The target is a head-tail connector protein from Clostridium perfringens, or possibly one domain of it. The site combines acidic side chains with a hydrophobic patch, spread over helices and loops. The binder is a 125-residue nanobody, numbered sequentially rather than by an antibody scheme.

Target sequence: MKVSSIDVPFVAQYLNLIIEEDEEYEEEMSMLEVELEAYISAAKSYLINYSGLTEEQIDEMEFMVFPTLLLIADMYENKSMEGFKHHNRTFDSFVRQAKEFVF

Starting binder: QVQLVESGGGSVQAGGSLRLSCAASGSTSSLKVRGWFRQAPGKEREGVAALYLSSGNAYYADSVKGRFTVSLDNAKNTVYLQMNSLKPEDTALYYCAASERALIRYNEPREYKYWGQGTQVTVSA

All structures here are modeled, and every effect on binding is a prediction rather than a measurement.

Initially, the binder's CDR1 pairs K32 with target E33 and E37. CDR2 meets target S5, D7 and P9, while CDR3 covers target V8, M29 and L32 and the nearby glutamates.

## Step 1: L103D, E111Y

In CDR3, L103 packs against target V8, M29, L32 and E33, and E111 hydrogen-bonds to target Y25. In the prediction, the mutant looks like a large step backward. No reliable pose emerges. Aspartate probably suits neither the hydrophobic patch nor the adjacent target E33, although the mutations are not separated.

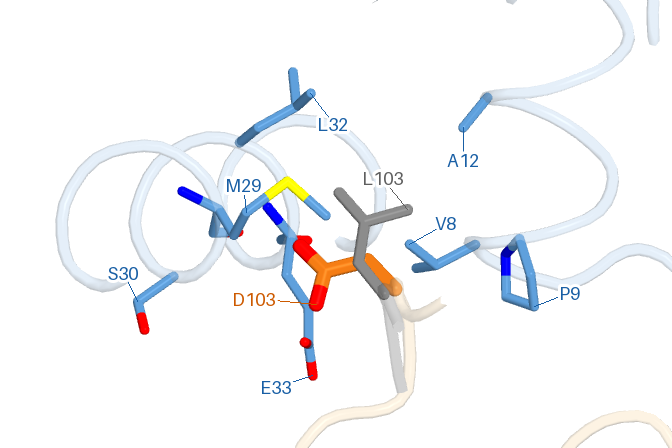
L103D overlaid on the earlier pose near target V8, M29, L32 and E33, with the old side chain gray, the new one orange and target residues blue. Dashes in these pictures mark polar contacts in a single prediction; the text counts only contacts that most of the models share.

## Step 2: S55Q, R101Q

S55 in CDR2 lies against target S5 and hydrogen-bonds to D7, while R101 in CDR3 forms a salt bridge with target E26. With both mutations, the binder is predicted to bind far less avidly. Its placement becomes uncertain, perhaps through crowding at 55 or the loss of positive charge at 101.

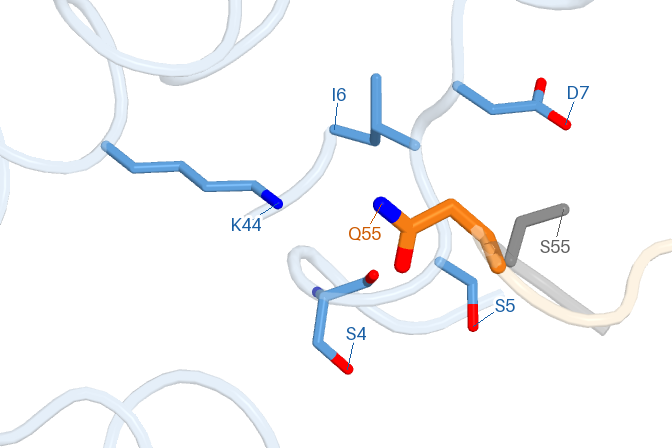
S55Q beside target S5, I6 and D7.

## Step 3: Y52W, R105N

Y52 in CDR2 rests on target P9, and R105 in CDR3 bonds to target E21 and Y25. Our model estimates that the pair boosts binding, and both mutations are kept. W52 stays on P9, while N105 hydrogen-bonds to E21 and, like binder L103, now touches target I19. This added packing may outweigh the lost salt bridges to target E21 and E26.

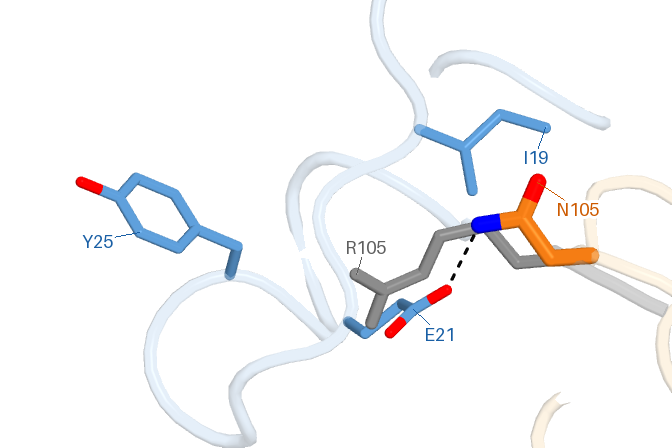
R105N among target I19, E21 and Y25.

## Step 4: Y59V, N105D

Y59 in CDR2 grazes target D7, P9 and F10, and N105 contacts target I19 and E21. The predicted effect is a sharp drop in affinity. The pose shifts, V59 has no lasting contact, and D105 sits near E21, where like charges probably repel.

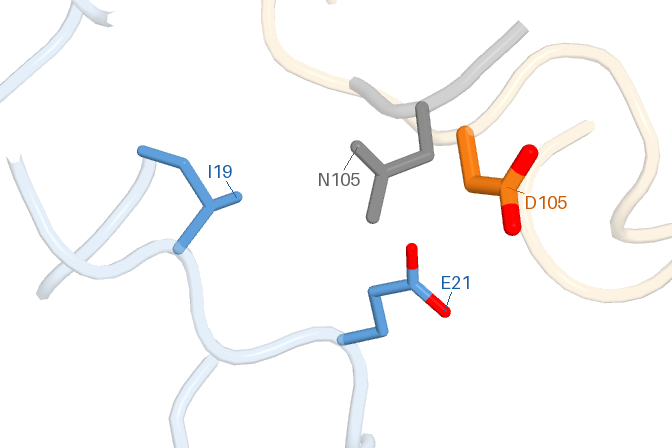
N105D near target I19 and E21.

## Step 5: A102F, N105Y

The backbone of A102 in CDR3 hydrogen-bonds to target E33, and N105 lies by target I19 and E21. Carrying these mutations, the binder forms a much weaker modeled interaction than the best design so far. Both rings find packing, but the pose moves and binder K32 loses both salt bridges. The added bulk may push the binder out of register.

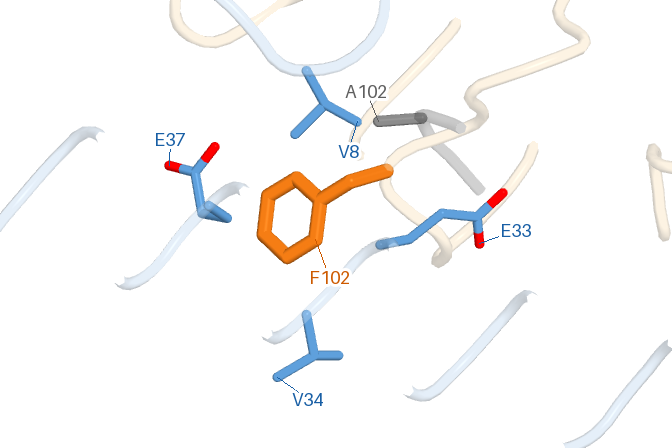
A102F beside target V8, E33 and E37.

## Step 6: L103T, R110Y

L103 contacts target V8, I19, L32 and E33, while R110 in CDR3 touches target E21 and pairs with D22. The mutant's predicted binding looks essentially unchanged, and it is not kept. It adopts a different pose, with T103 bonding to target E28 and Y110 on target Y76 and E77, so it says little about the original arrangement.

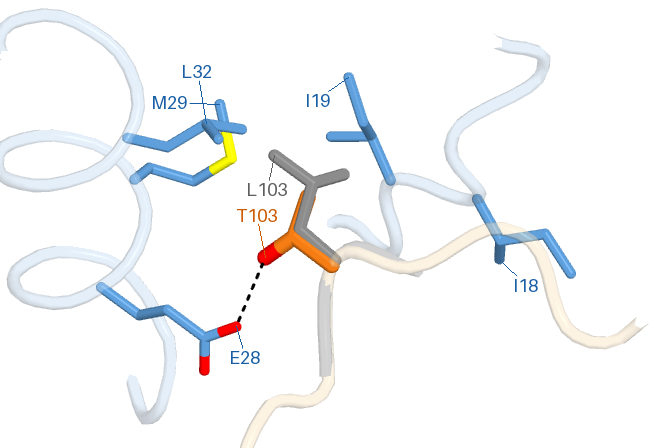
L103T near target E28, M29 and L32, with the old binder overlaid on the new pose.

## Step 7: S55H, I104P, E111H

S55 bonds to target D7, I104 in CDR3 brushes target I19, and E111 sits near the like-charged target E21. With these mutations, the binder is expected to bind much less avidly. No dependable pose results. Histidine may crowd position 55, or proline may distort CDR3.

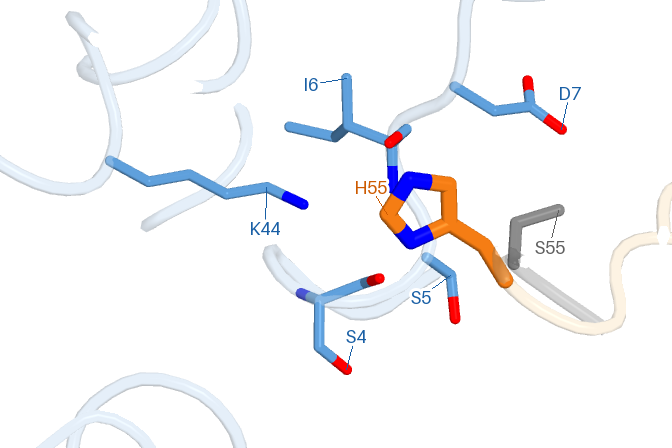
S55H beside target S5, I6 and D7.

## Step 8: S55F, R110H

S55 contacts target S5 and D7, and R110 forms a salt bridge with target D22. Our model estimates that the pair greatly diminishes binding. The pose is unresolved. Phenylalanine cannot replace serine's hydrogen bond and histidine is mostly uncharged, so either could contribute.

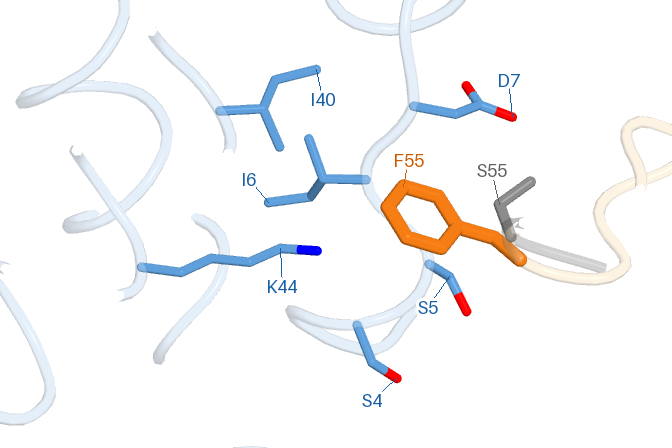
S55F overlaid on the earlier pose near target S5 and D7.

## Step 9: W52I, A102I, E108H

W52 rests on target P9, A102 bonds to target E33, and E108 in CDR3 lies against target E21. Together, the mutations lower predicted affinity markedly. H108 hydrogen-bonds to E21 and I102 adds packing, but I52 scarcely reaches P9 and binder N105 leaves target I19. Losing the ring against proline is one plausible cost.

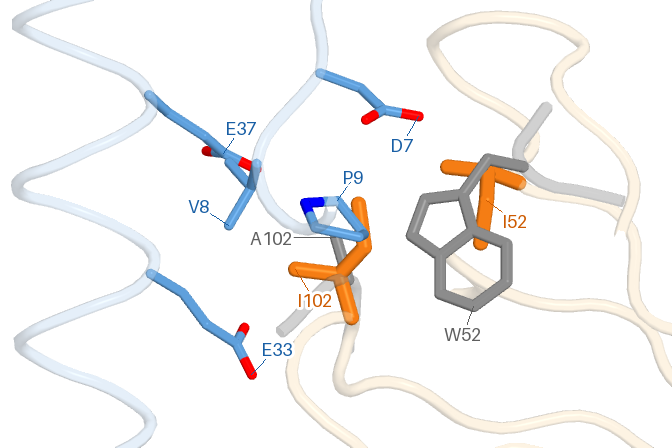
A102I and W52I near target D7, V8, P9 and E33.

## Step 10: Y59K, L103D, I104V

Y59 skims target D7, P9 and F10, L103 fills the hydrophobic patch, and I104 grazes target I19. The mutant's modeled interaction is far weaker than that of the best design so far. As in step 1, aspartate at 103 accompanies an unreliable pose, again suggesting a clash of charges with target E33.

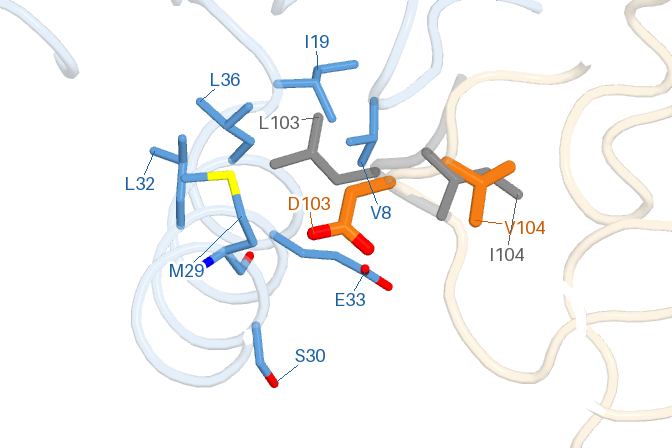
L103D and I104V overlaid on the earlier pose near target V8, I19, L32 and E33.

## Step 11: S55T, N57R

In CDR2, S55 and N57 both hydrogen-bond to target D7, and N57 also bonds to the backbone of target S5. The mutant looks like a major predicted setback. R57 gains a salt bridge with D7, but the three original hydrogen bonds disappear. Precise fit seems to matter more here than opposite charge.

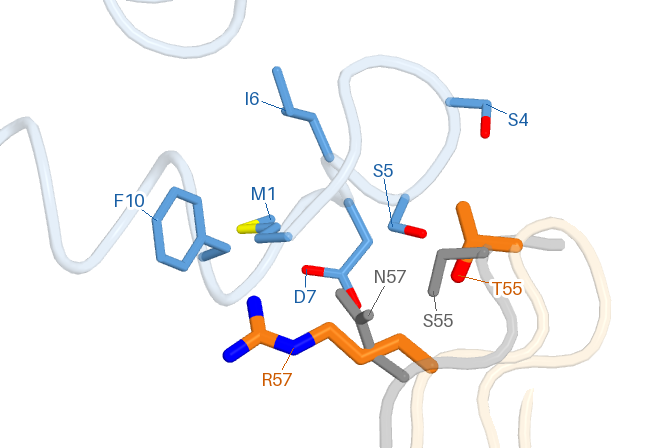
N57R and S55T near target S5, D7 and F10.

## Step 12: R101H, E111V

R101 only brushes target E26 and E33, and E111 lies near target E21. With both replaced, the binder is predicted to bind far less avidly. H101 bonds to E33 and V111 touches target Y25. However, binder K32 and R110 lose salt bridges to target E33 and D22, which may outweigh those gains.

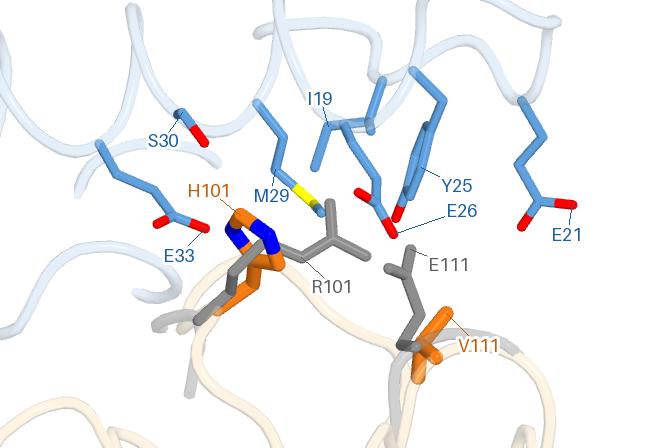
R101H and E111V near target E21, Y25, E26 and E33.

## Step 13: W52Y, I104L, E111Y

W52 sits on target P9, I104 hardly reaches target I19, and E111 remains near target E21. Our model estimates that the trio strengthens binding, and all three are kept. The restored Y52 holds P9, and Y111 meets target E26. L104 packs against target V8, I19, L32 and E33 and bonds to E33 through its backbone, largely taking over from binder L103. Binder R101 replaces K32 as E33's salt-bridge partner. Leucine's fit and the removal of a negative charge may both help.

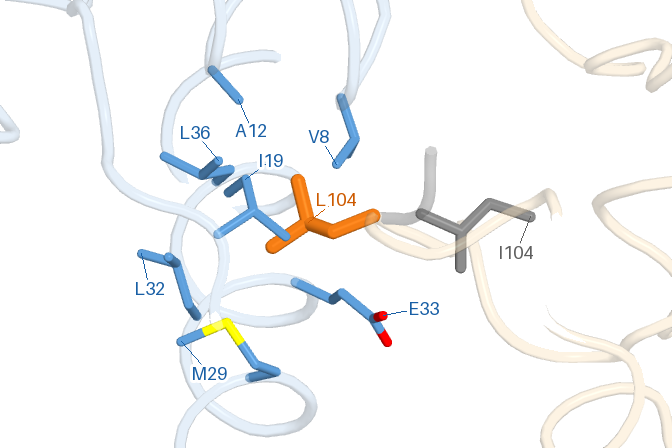
I104L among target V8, I19, L32 and E33.

## Step 14: K32R, Y106I

K32 forms a salt bridge with target E37, and Y106 in CDR3 lies on target P9. The computed effect is a steep fall in affinity. R32 keeps the charge but makes only glancing contact, and I106 has no stable partner. Side-chain shape probably matters at one or both positions.

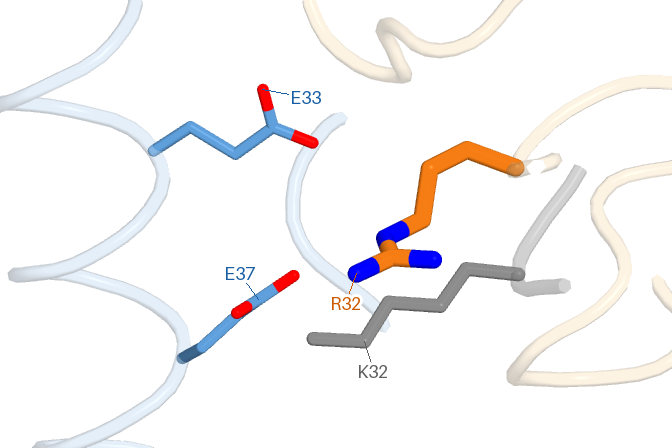
K32R near target E33 and E37.

## Step 15: R101A, N105F

R101 pairs with target E26 and E33, and N105 hydrogen-bonds to the backbone of target E20. Carrying these mutations, the binder has a much weaker predicted interaction than the best design so far. F105 reaches target M29, but both salt bridges at 101 vanish and binder L104 leaves target I19. The new packing apparently cannot compensate.

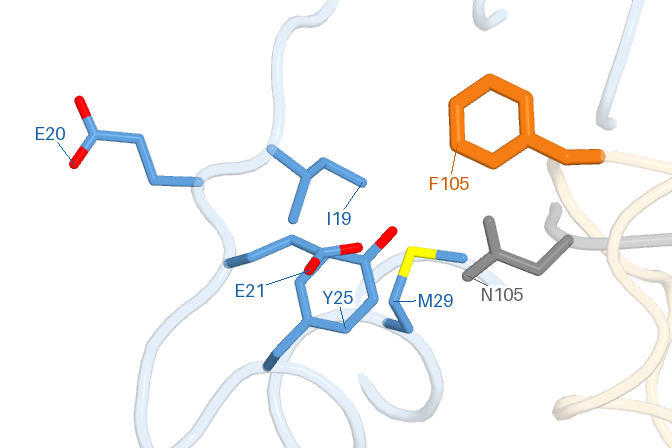
N105F near target I19, E20 and M29.

## Step 16: S54Y, L103N

S54 in CDR2 just reaches target S4, and L103 now only skims target V8, P9 and E33. In the prediction, the mutant looks like an improvement, and both mutations are kept. Y54 packs against target D7 and hydrogen-bonds to the backbone of V8, while the backbone of N103 bonds to E33. Tyrosine probably uses vacant surface, and with L104 filling the patch, position 103 may no longer need leucine.

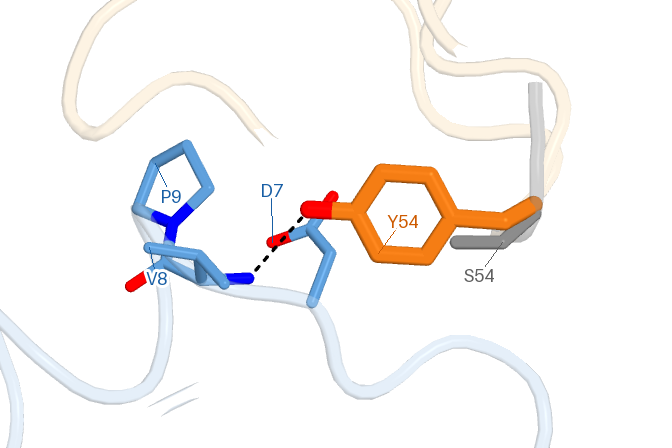
S54Y beside target D7, V8 and P9.

## Step 17: L104N, R110A

L104 contacts target V8, I19, M29, L32 and E33, and R110 bonds to the backbone of target E21. With these mutations, the binder is expected to bind much less avidly. No credible pose is found. A polar residue in the hydrophobic patch is a likely cause, though R110A may contribute.

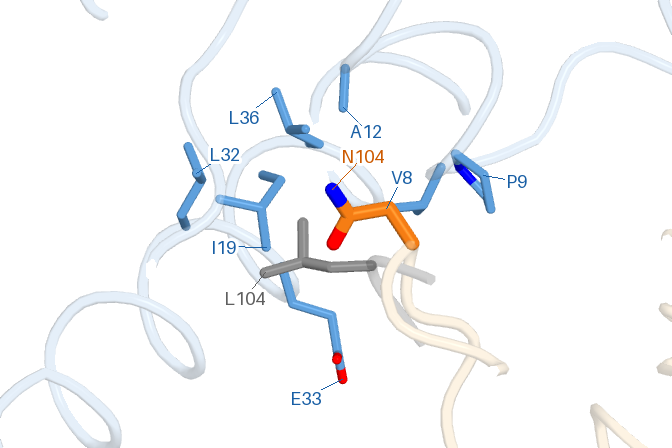
L104N overlaid on the earlier pose near target V8, I19, L32 and E33.

## Step 18: L104R, Y111F

L104 occupies the hydrophobic patch, while Y111 lightly touches target I19, M29 and E33. Our model estimates that the pair severely weakens binding. The binder has no settled position. Despite the surrounding glutamates, burying arginine's charge probably costs more than removing tyrosine's hydroxyl.

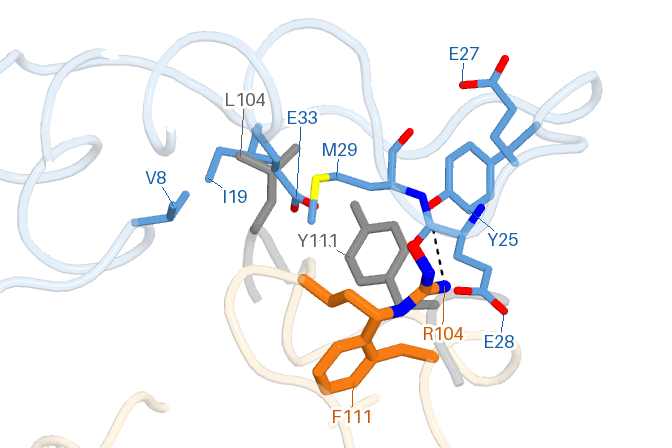
L104R and Y111F near target V8, I19, M29 and E33.

## Step 19: S55Q, R110Y

S55 hydrogen-bonds to target D7, and R110 to the backbone of target E21. The predicted result is a large loss of affinity. The pose is again uncertain. Every variant replacing S55 fares poorly, which points toward that position, although none changes it alone.

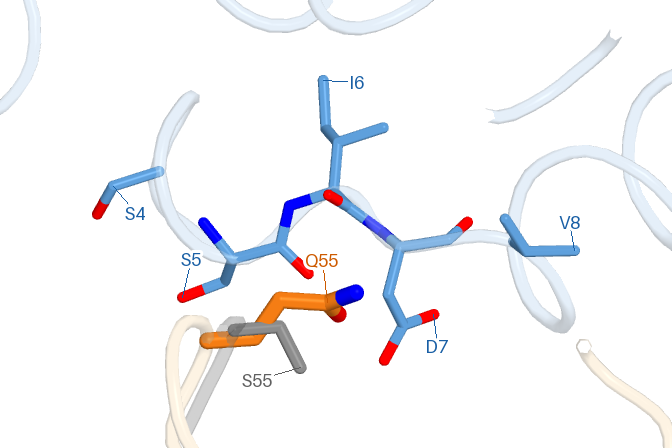
S55Q overlaid on the earlier pose near target S5, D7 and V8.

## The resulting design

The best design overall comes from step 16 and carries S54Y, L103N, I104L, R105N and E111Y. It has a confidently modeled interface and is predicted to bind far better than the starting nanobody.

Final binder: QVQLVESGGGSVQAGGSLRLSCAASGSTSSLKVRGWFRQAPGKEREGVAALYLYSGNAYYADSVKGRFTVSLDNAKNTVYLQMNSLKPEDTALYYCAASERANLNYNEPRYYKYWGQGTQVTVSA

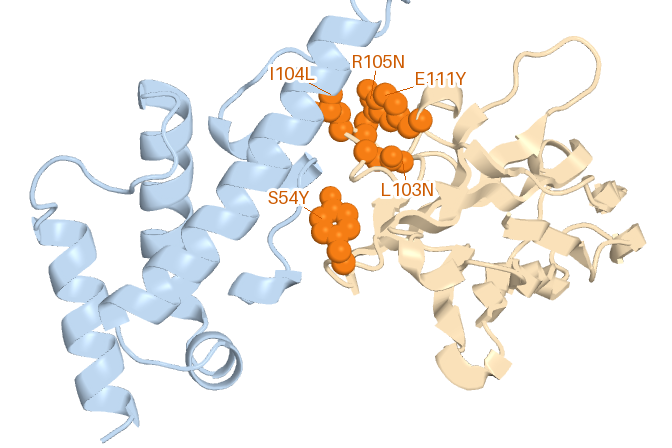
The final complex, with the target pale blue, the binder pale orange and side chains that differ from the start shown as orange spheres.

Because mutations are always combined, single-position preferences remain inferences. The predictions favor a leucine in the patch formed by target V8, I19, M29 and L32, finally supplied by binder position 104, with CDR3 backbone hydrogen bonds to target E33. Around target S5 to P9, they favor aromatic rings at binder 52, 54 and 59, together with the small hydrogen-bonding S55 and N57. Binder K32 and R101 provide positive charges for target E37 and E33, and R110 holds the backbone of target E21.

The predictions disfavor aspartate at binder 103 or 105, polar or charged side chains at 104, and added bulk at 55, 57, 102 or the asparagine at 105. Although the site is acidic, adding positive charge is no substitute for fit.